Client: The target is the Lactococcus antiterminator BglG: MSDESNGFKKAKLVSSIINLVKYASMCELNTASIHYNRFLIHVRYFADRFFSNLLIDEADGLYKQMWHLYPIEMGIALRIAEYIMQTYQIKIPESELAYLGVHINRLIQYSSNGTKKGQILEK

My starting antibody Fv is: VH: EVQLQQSGAELVKAGASVKLSCPASGLELDDYLSHWVKQRPEQGLEWIGRILEEIDITKFDPKFQGKATITADTSSNTAYLQLSSLTSEDTAVYYCARRENVALAYWGQGTTLTVSS VL: DIQMTQSSSSFSVSLGDRVTITCKATEDISNNLAWYQQKPGSAPRLLISGNKNLHTGVPSRFSGSGSGKDYTLSITSLQTEDVATYYCQQFSYGKLTFGGGTKLEIK

Backbone model:
Amino acid sequence: MSDESNGFKKAKLVSSIINLVKYASMCELNTASIHYNRFLIHVRYFADRFFSNLLIDEADGLYKQMWHLYPIEMGIALRIAEYIMQTYQIKIPESELAYLGVHINRLIQYSSNGTKKGQILEK
Amino acid sequence: EVQLQQSGAELVKAGASVKLSCPASGLELDDYLSHWVKQRPEQGLEWIGRILEEIDITKFDPKFQGKATITADTSSNTAYLQLSSLTSEDTAVYYCARRENVALAYWGQGTTLTVSS
Amino acid sequence: DIQMTQSSSSFSVSLGDRVTITCKATEDISNNLAWYQQKPGSAPRLLISGNKNLHTGVPSRFSGSGSGKDYTLSITSLQTEDVATYYCQQFSYGKLTFGGGTKLEIK
């Protein structure tokens, strides 16, 4: 059915985002960890919204605050947005980029066998 | 198991303020948006606002700006709703809820607030 | 601001019926709609997100349909546990707005 073709596109987008984050973060990601699985769930939700035309667009200042607080993670989110623009010719709302940044930040802070927050940031 | 265990019923005089709490228990929720919803007796659901707990950014329905304050304590995984200058119109059940994807998937049991004259 | 209208505040229904509940938005909300079930004394329960995505643990007799401004929750073969109040809720343009609710009552 036509939804099976969209299912393949969703899986490809999820995989592309995960690989981009792995490469761009330069962190060893433990794919068995709860933190990685939470991140994967959020990326799947993003892909669902993307192909369902349900992208979140809220004017709440989160995007600006995320750039102030977590510029590295927002840089990674921006690279995801560039990939999506190149591949699908679709601009992602700033709210969605901010949420991606939040999820990338959580992943990085708990990467490498659940290392506690702060230990990673001191590098 | 995720649970949102809201604070108990409150009886408060008109003109006062009240602070309601919503501690979450279980494994960490990875939804950073806690929402508050009002329901007056025999009435429908009314969205108050939400907070992104990690960075303390809030958004409110315009009807509640100046009435409601939403805060969070990430160390105790607790969201708070404060209501000021209470009137009889504030008598309601107040729910906390957490968003999963594009909908409110987890709900507290509700806190009944009664405002007396 | 977007308003959500559920035109019927209550329905009298019989067990086994097919029931449809409608929800109308003042603007096109592009399937950014959720449905909730609420029983007296209990918190709302999420049934459907994104108009068509059945939430985990919700029976398959529930479904969402519609598009644009007009949306419908359907219950096939109504069960006794389905007697409740149903709310639609939009999630568009940075706001959450609930419909007024539709209460199902057994004849």

Where does it sit?

Consultant: On a largely helical face, where the target presents a basic area (Arg38, Arg106), a hydrophobic patch (Leu62, Tyr99, Val102), an acidic loop (Glu58, Asp60) and the pair Tyr45 and Arg49. Numbering is sequential along each chain. All structures and outcomes here are computed predictions, not measurements.

Client: Does heavy-chain Glu28Tyr + Tyr32Gly + Arg99Thr improve binding over the start, our first incumbent?

Consultant: No, predicted binding declines sharply. Originally, heavy-chain Glu28 grazes target His35 and Arg38, Tyr32 hydrogen-bonds to target Arg106, and Arg99 forms a salt bridge with target Glu58. The variant has no reliable placement, and no single substitution can be blamed.

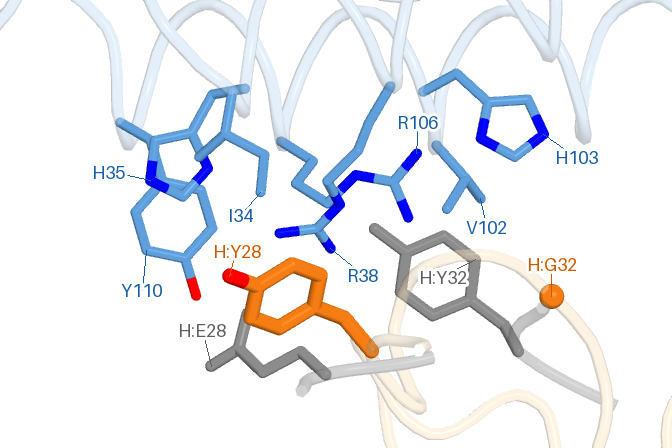
Heavy-chain Glu28Tyr + Tyr32Gly near target His35, Arg38 and Arg106, with old side chains gray, new ones orange and target residues blue. The close-ups each come from a single predicted structure, whose polar contacts are dashed; some don't hold up in repeat predictions, and the text doesn't count them.

Client: Does heavy-chain Leu52Trp + Asn101Phe + light-chain Asn32Phe give the target a stronger partner?

Consultant: No, a far weaker one is predicted. Heavy-chain Leu52 rests on target Leu62, Asn101 hydrogen-bonds to target Arg49, and light-chain Asn32 skims target Leu54. Three new aromatics may crowd the interface, but their positions are too uncertain to tell.

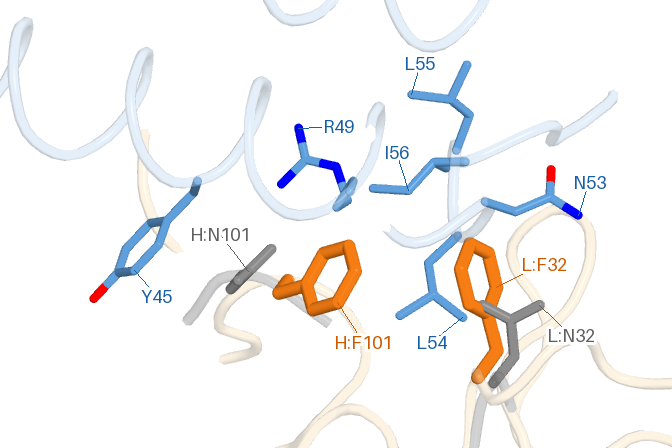
Heavy-chain Asn101Phe + light-chain Asn32Phe, overlaid on the earlier pose, near target Tyr45, Arg49 and Leu54.

Client: Would you expect heavy-chain Glu54Val + Ile57Ser to destabilise the complex?

Consultant: No, it is likely stabilised, and this becomes the incumbent. Heavy-chain position 54 trades a salt bridge with target Arg106 for packing against target Tyr70, Val102 and Arg106. Heavy-chain Ser57 gives up isoleucine's packing on target Leu62 and Gln65. Valine plausibly suits this greasy patch better than a charge, though neither substitution is isolated.

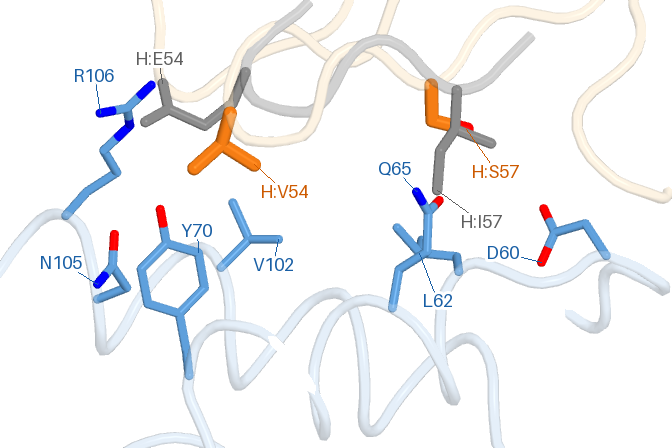
Heavy-chain Glu54Val + Ile57Ser near target Gln65, Tyr70, Val102 and Arg106.

Client: Evaluate heavy-chain Val54Phe against the incumbent.

Consultant: It probably matches it, so valine stays. The ring additionally reaches target Met66 and Asn105, but heavy-chain Asp30 and Asp31 each lose a hydrogen bond, perhaps cancelling the gain.

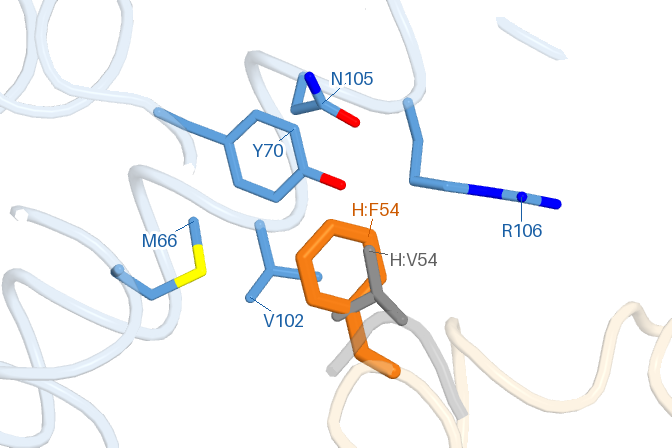
Heavy-chain Val54Phe among target Met66, Tyr70, Val102 and Asn105.

Client: Does binding get worse or better with heavy-chain Asp31Ala + light-chain Ser30Asp?

Consultant: Worse, by prediction. Heavy-chain Asp31 pairs with target Arg38 and hydrogen-bonds to target His42, and alanine can do neither. Light-chain position 30 only brushes the target either way, making the lost carboxylate the likelier cause.

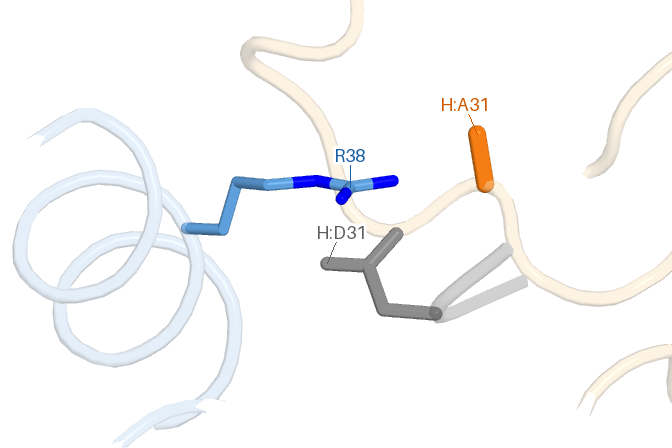
Heavy-chain Asp31Ala beside target Arg38, with the old binder overlaid on the new pose.

Client: Does light-chain Tyr93Ser + Lys95Leu improve binding?

Consultant: No, predicted binding is on a par, and the incumbent stays. Light-chain position 93 loses only glancing contact with target Asp57 and Glu58, while position 95 makes no lasting contact in either form.

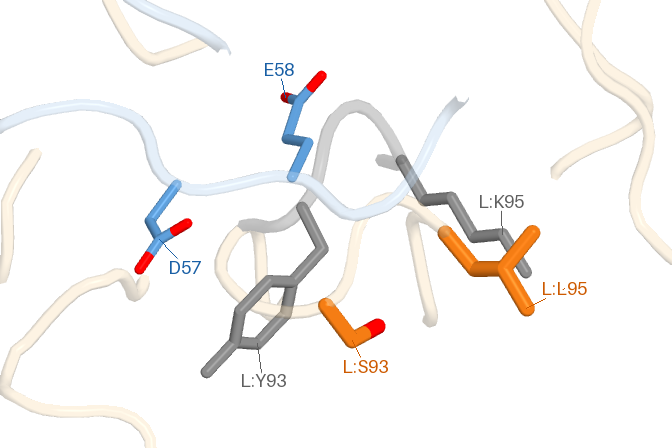
Light-chain Tyr93Ser + Lys95Leu with target Asp57 and Glu58.

Client: Does heavy-chain Asn101Tyr make a stronger partner?

Consultant: No, a much weaker one is expected, with no dependable pose. The asparagine lies against target Tyr45 while hydrogen-bonding to target Arg49. A bulky ring presumably cannot reproduce that compact polar fit.

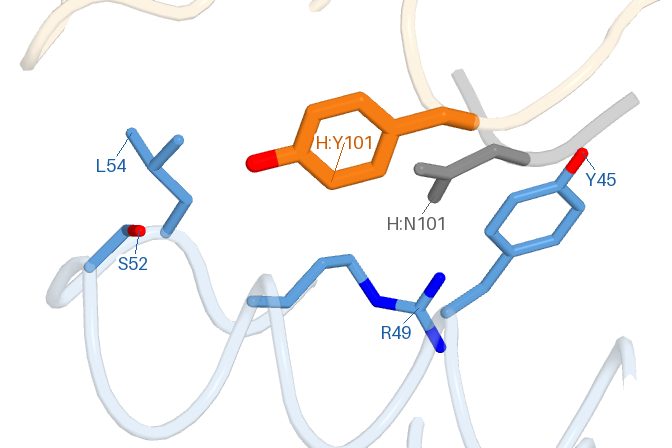
Heavy-chain Asn101Tyr near target Tyr45 and Arg49.

Client: Would heavy-chain Asp30Asn + Leu52Met + Lys59Ile destabilise the complex?

Consultant: Yes, it is likely destabilised. Heavy-chain Asp30 loses its salt bridge to target Arg106, and heavy-chain Lys59 its bridge to target Asp60. The methionine keeps target Leu62 and adds target Tyr99, which apparently does not repay the removal of two complementary charges.

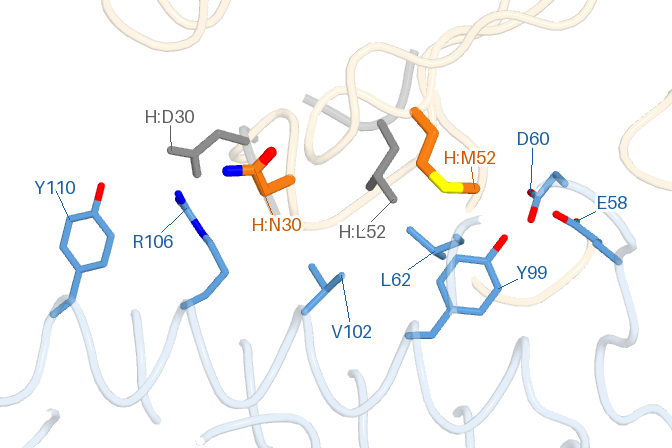
Heavy-chain Asp30Asn + Leu52Met near target Leu62, Tyr99 and Arg106.

Client: How does heavy-chain Arg50Ile + Ile55Leu compare with the incumbent?

Consultant: It probably underperforms by a wide margin, and cannot be placed with confidence. Heavy-chain Arg50 bridges both Glu58 and Asp60 of the target, which isoleucine cannot do. I suspect that loss, although reshaping heavy-chain Ile55 could also disturb its fit against target Leu62, Gln65 and Leu69.

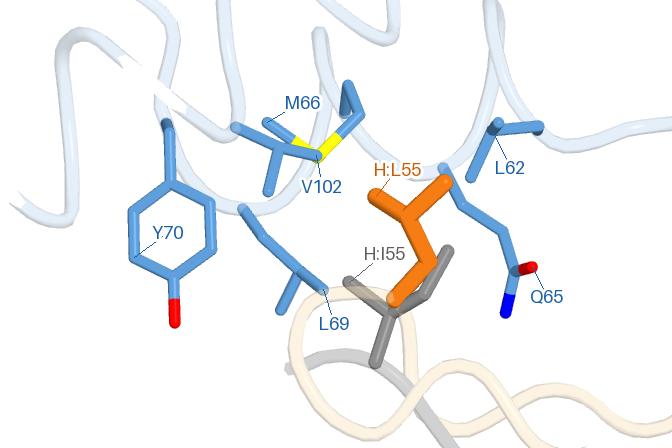
Heavy-chain Ile55Leu, overlaid on the earlier pose, near target Leu62, Gln65 and Leu69.

Client: Is binding worse or better with heavy-chain Glu28Tyr + light-chain Asn32Tyr + Tyr93Ser?

Consultant: Better, as modelled, and all three carry forward. Heavy-chain position 28 leaves target Tyr110 to lie against target Ile34 and Arg38. Light-chain Tyr32 turns a faint touch into packing on target Leu54 and Leu55, with a hydrogen bond to the latter's backbone. Light-chain Ser93 stays peripheral. Either new ring could be helping.

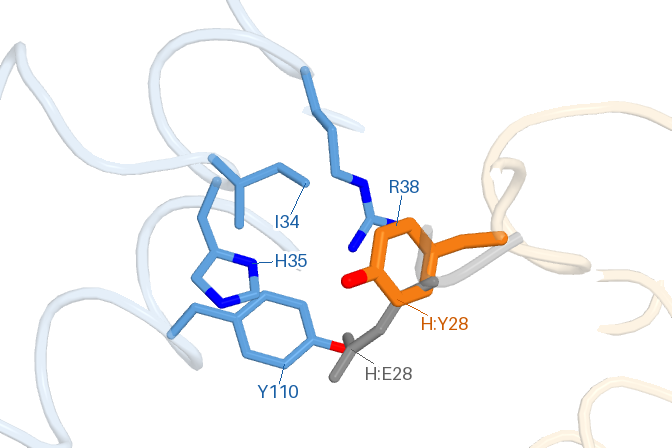
Heavy-chain Glu28Tyr near target Ile34, Arg38 and Tyr110.

Client: Does heavy-chain Tyr32Gly improve on that incumbent?

Consultant: Yes, predicted binding improves, and the glycine is kept. The ring's contact with target His42 disappears, while neighbouring heavy-chain Asp31 gains hydrogen bonds to target His42 and His103. Removing bulk may let the loop settle. Two substitutions from the first variant are now accepted, which casts suspicion on heavy-chain Arg99Thr, although the background differs.

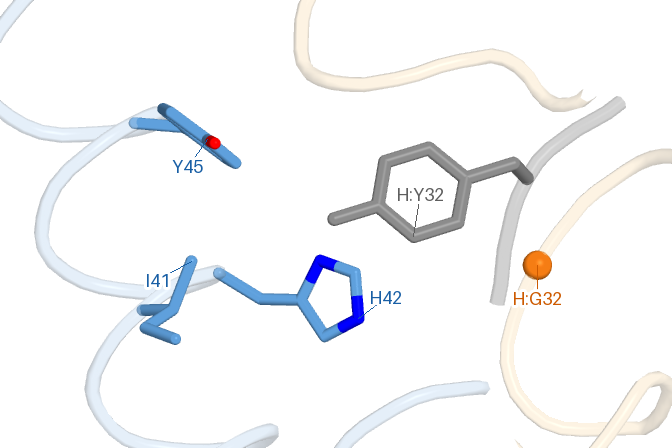
Heavy-chain Tyr32Gly near target Ile41, His42 and Tyr45.

Client: Does heavy-chain Ser57Asn + Asn101Trp + light-chain Gly94Asn give a stronger partner?

Consultant: No, a far weaker one is predicted. All three add contacts: heavy-chain Asn57 with target Leu62 and Gln65, light-chain Asn94 with target Glu58, and the tryptophan across target Tyr45, Asp48, Arg49 and Leu54. Yet the hydrogen bond to target Arg49 goes, and may matter more than the added surface.

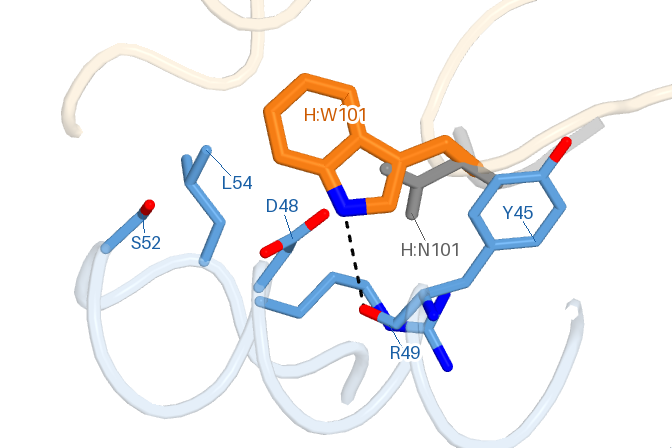
Heavy-chain Asn101Trp near target Tyr45, Asp48, Arg49 and Leu54.

Client: Would you expect heavy-chain Tyr28His + Ser57Pro + light-chain Asn31Arg to destabilise the complex?

Consultant: Yes, most likely severely. The histidine loses tyrosine's packing on target His35, while the other two positions remain marginal. Proline might strain the binder's backbone, but the contacts do not explain so large a drop.

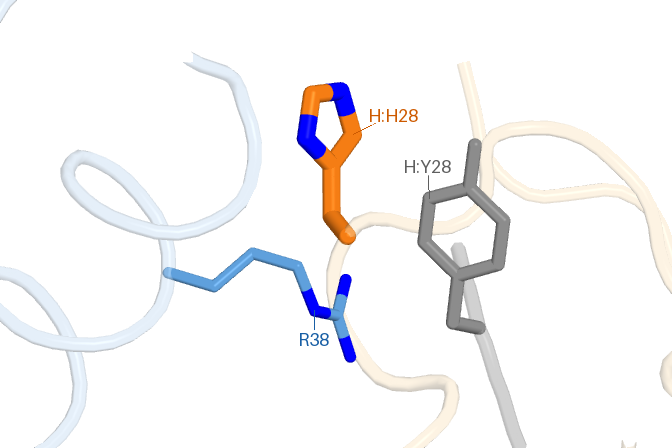
Heavy-chain Tyr28His near target Arg38, with the old binder overlaid on the new pose.

Client: Evaluate heavy-chain Asp30Glu + light-chain Asn31Asp + Ser93Trp.

Consultant: It probably falls far below the incumbent. Heavy-chain Glu30 loses the salt bridge to target Arg106, and heavy-chain Asp31 takes it over, abandoning target His42 and His103. Light-chain Trp93 now leans on target Asp57 and Glu58, while light-chain position 31 still skims target Leu54. The longer acid may shift the heavy-chain loop, but its effect is not isolated.

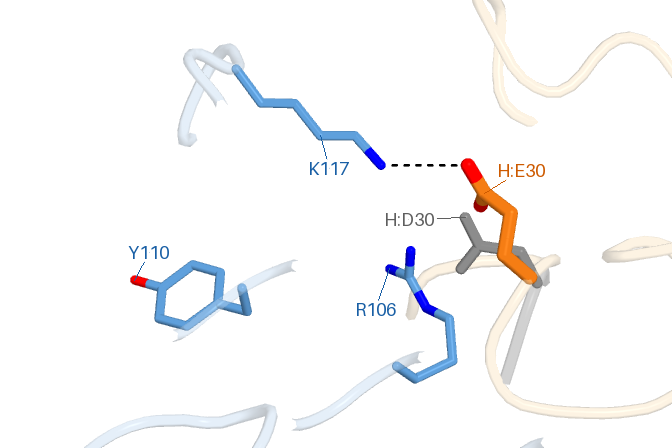
Heavy-chain Asp30Glu near target Arg106, Tyr110 and Lys117.

Client: Does binding get worse or better with heavy-chain Asn101Lys?

Consultant: Much worse, by prediction. Lysine still lies on target Tyr45, but loses the hydrogen bond to target Arg49 and brings a like charge near it. Since aromatics also fare badly here, the shared problem is plausibly the loss of a short, well-placed hydrogen-bond acceptor.

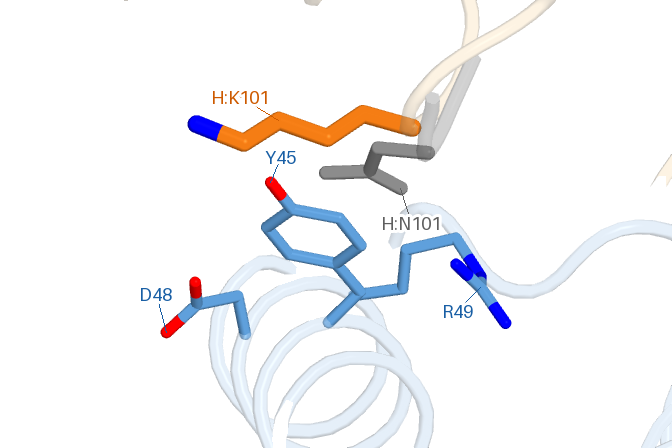
Heavy-chain Asn101Lys near target Tyr45, Asp48 and Arg49.

Client: Does heavy-chain Tyr28Lys improve binding?

Consultant: No, computed binding is on a par, so tyrosine stays. Lysine rests against target His35 as the ring does, suggesting that this contact does not require an aromatic side chain.

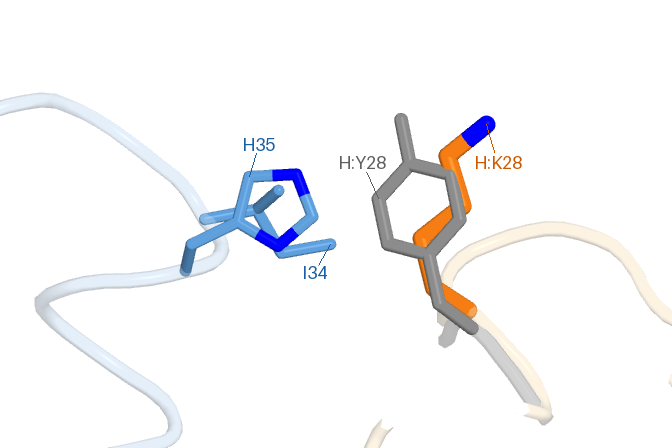
Heavy-chain Tyr28Lys beside target Ile34 and His35.

Client: Does light-chain Tyr32Asn give the target a stronger partner?

Consultant: Yes, a stronger one is predicted, and this reversion becomes the incumbent. Asparagine keeps contact with target Leu54 but drops the hydrogen bonds to the target backbone at Leu54 and Leu55. Elsewhere, heavy-chain Lys59 gains a salt bridge to target Glu58. The contacts do not clearly explain the gain, but the tyrosine may have been a passenger when it arrived.

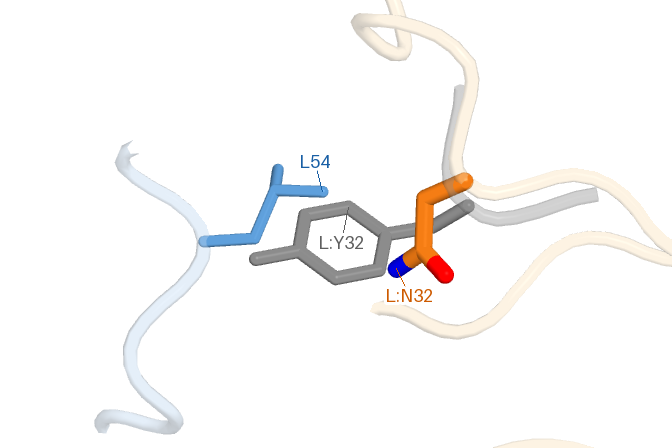
Light-chain Tyr32Asn beside target Leu54, with the old binder overlaid on the new pose.

Client: Which design is best overall?

Consultant: That last incumbent: VH: EVQLQQSGAELVKAGASVKLSCPASGLYLDDGLSHWVKQRPEQGLEWIGRILEVIDSTKFDPKFQGKATITADTSSNTAYLQLSSLTSEDTAVYYCARRENVALAYWGQGTTLTVSS VL: DIQMTQSSSSFSVSLGDRVTITCKATEDISNNLAWYQQKPGSAPRLLISGNKNLHTGVPSRFSGSGSGKDYTLSITSLQTEDVATYYCQQFSSGKLTFGGGTKLEIK

It carries heavy-chain Glu28Tyr + Tyr32Gly + Glu54Val + Ile57Ser + light-chain Tyr93Ser. Its predicted binding is far better than the start's, with a confidently modelled interface.

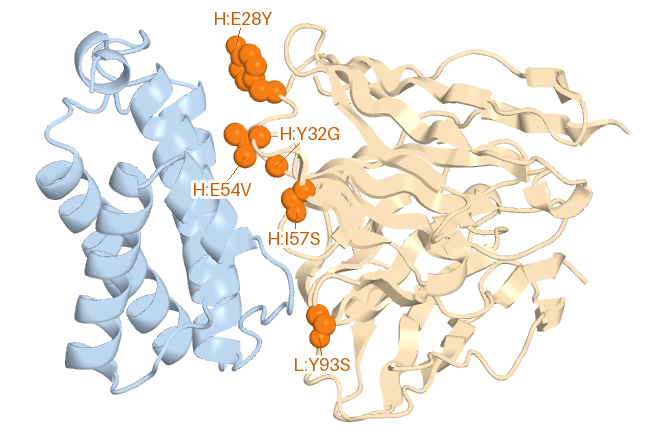
The final complex, with the target pale blue, the binder pale orange and side chains that differ from the start as orange spheres.

Client: What does this target want from a binder?

Consultant: The predictions favor matched charges around a hydrophobic centre, supplied mostly by the heavy chain. Heavy-chain Asp30, Asp31 and Glu100 offer acids to target Arg106 and Arg38, while heavy-chain Arg50 and Lys59 offer bases to the target's acidic loop. Nonpolar heavy-chain Leu33, Leu52, Val54 and Ile55 cover the patch around target Leu62, Tyr99 and Val102, and light-chain Phe91 meets target Ile56.

They also favor a small amide at heavy-chain 101, glycine over tyrosine at heavy-chain 32, asparagine over tyrosine at light-chain 32, and a side chain at heavy-chain 28 that reaches target His35. Avoid aromatics or lysine at heavy-chain 101, neutralising the paired charges, and adding bulk merely to gain contacts.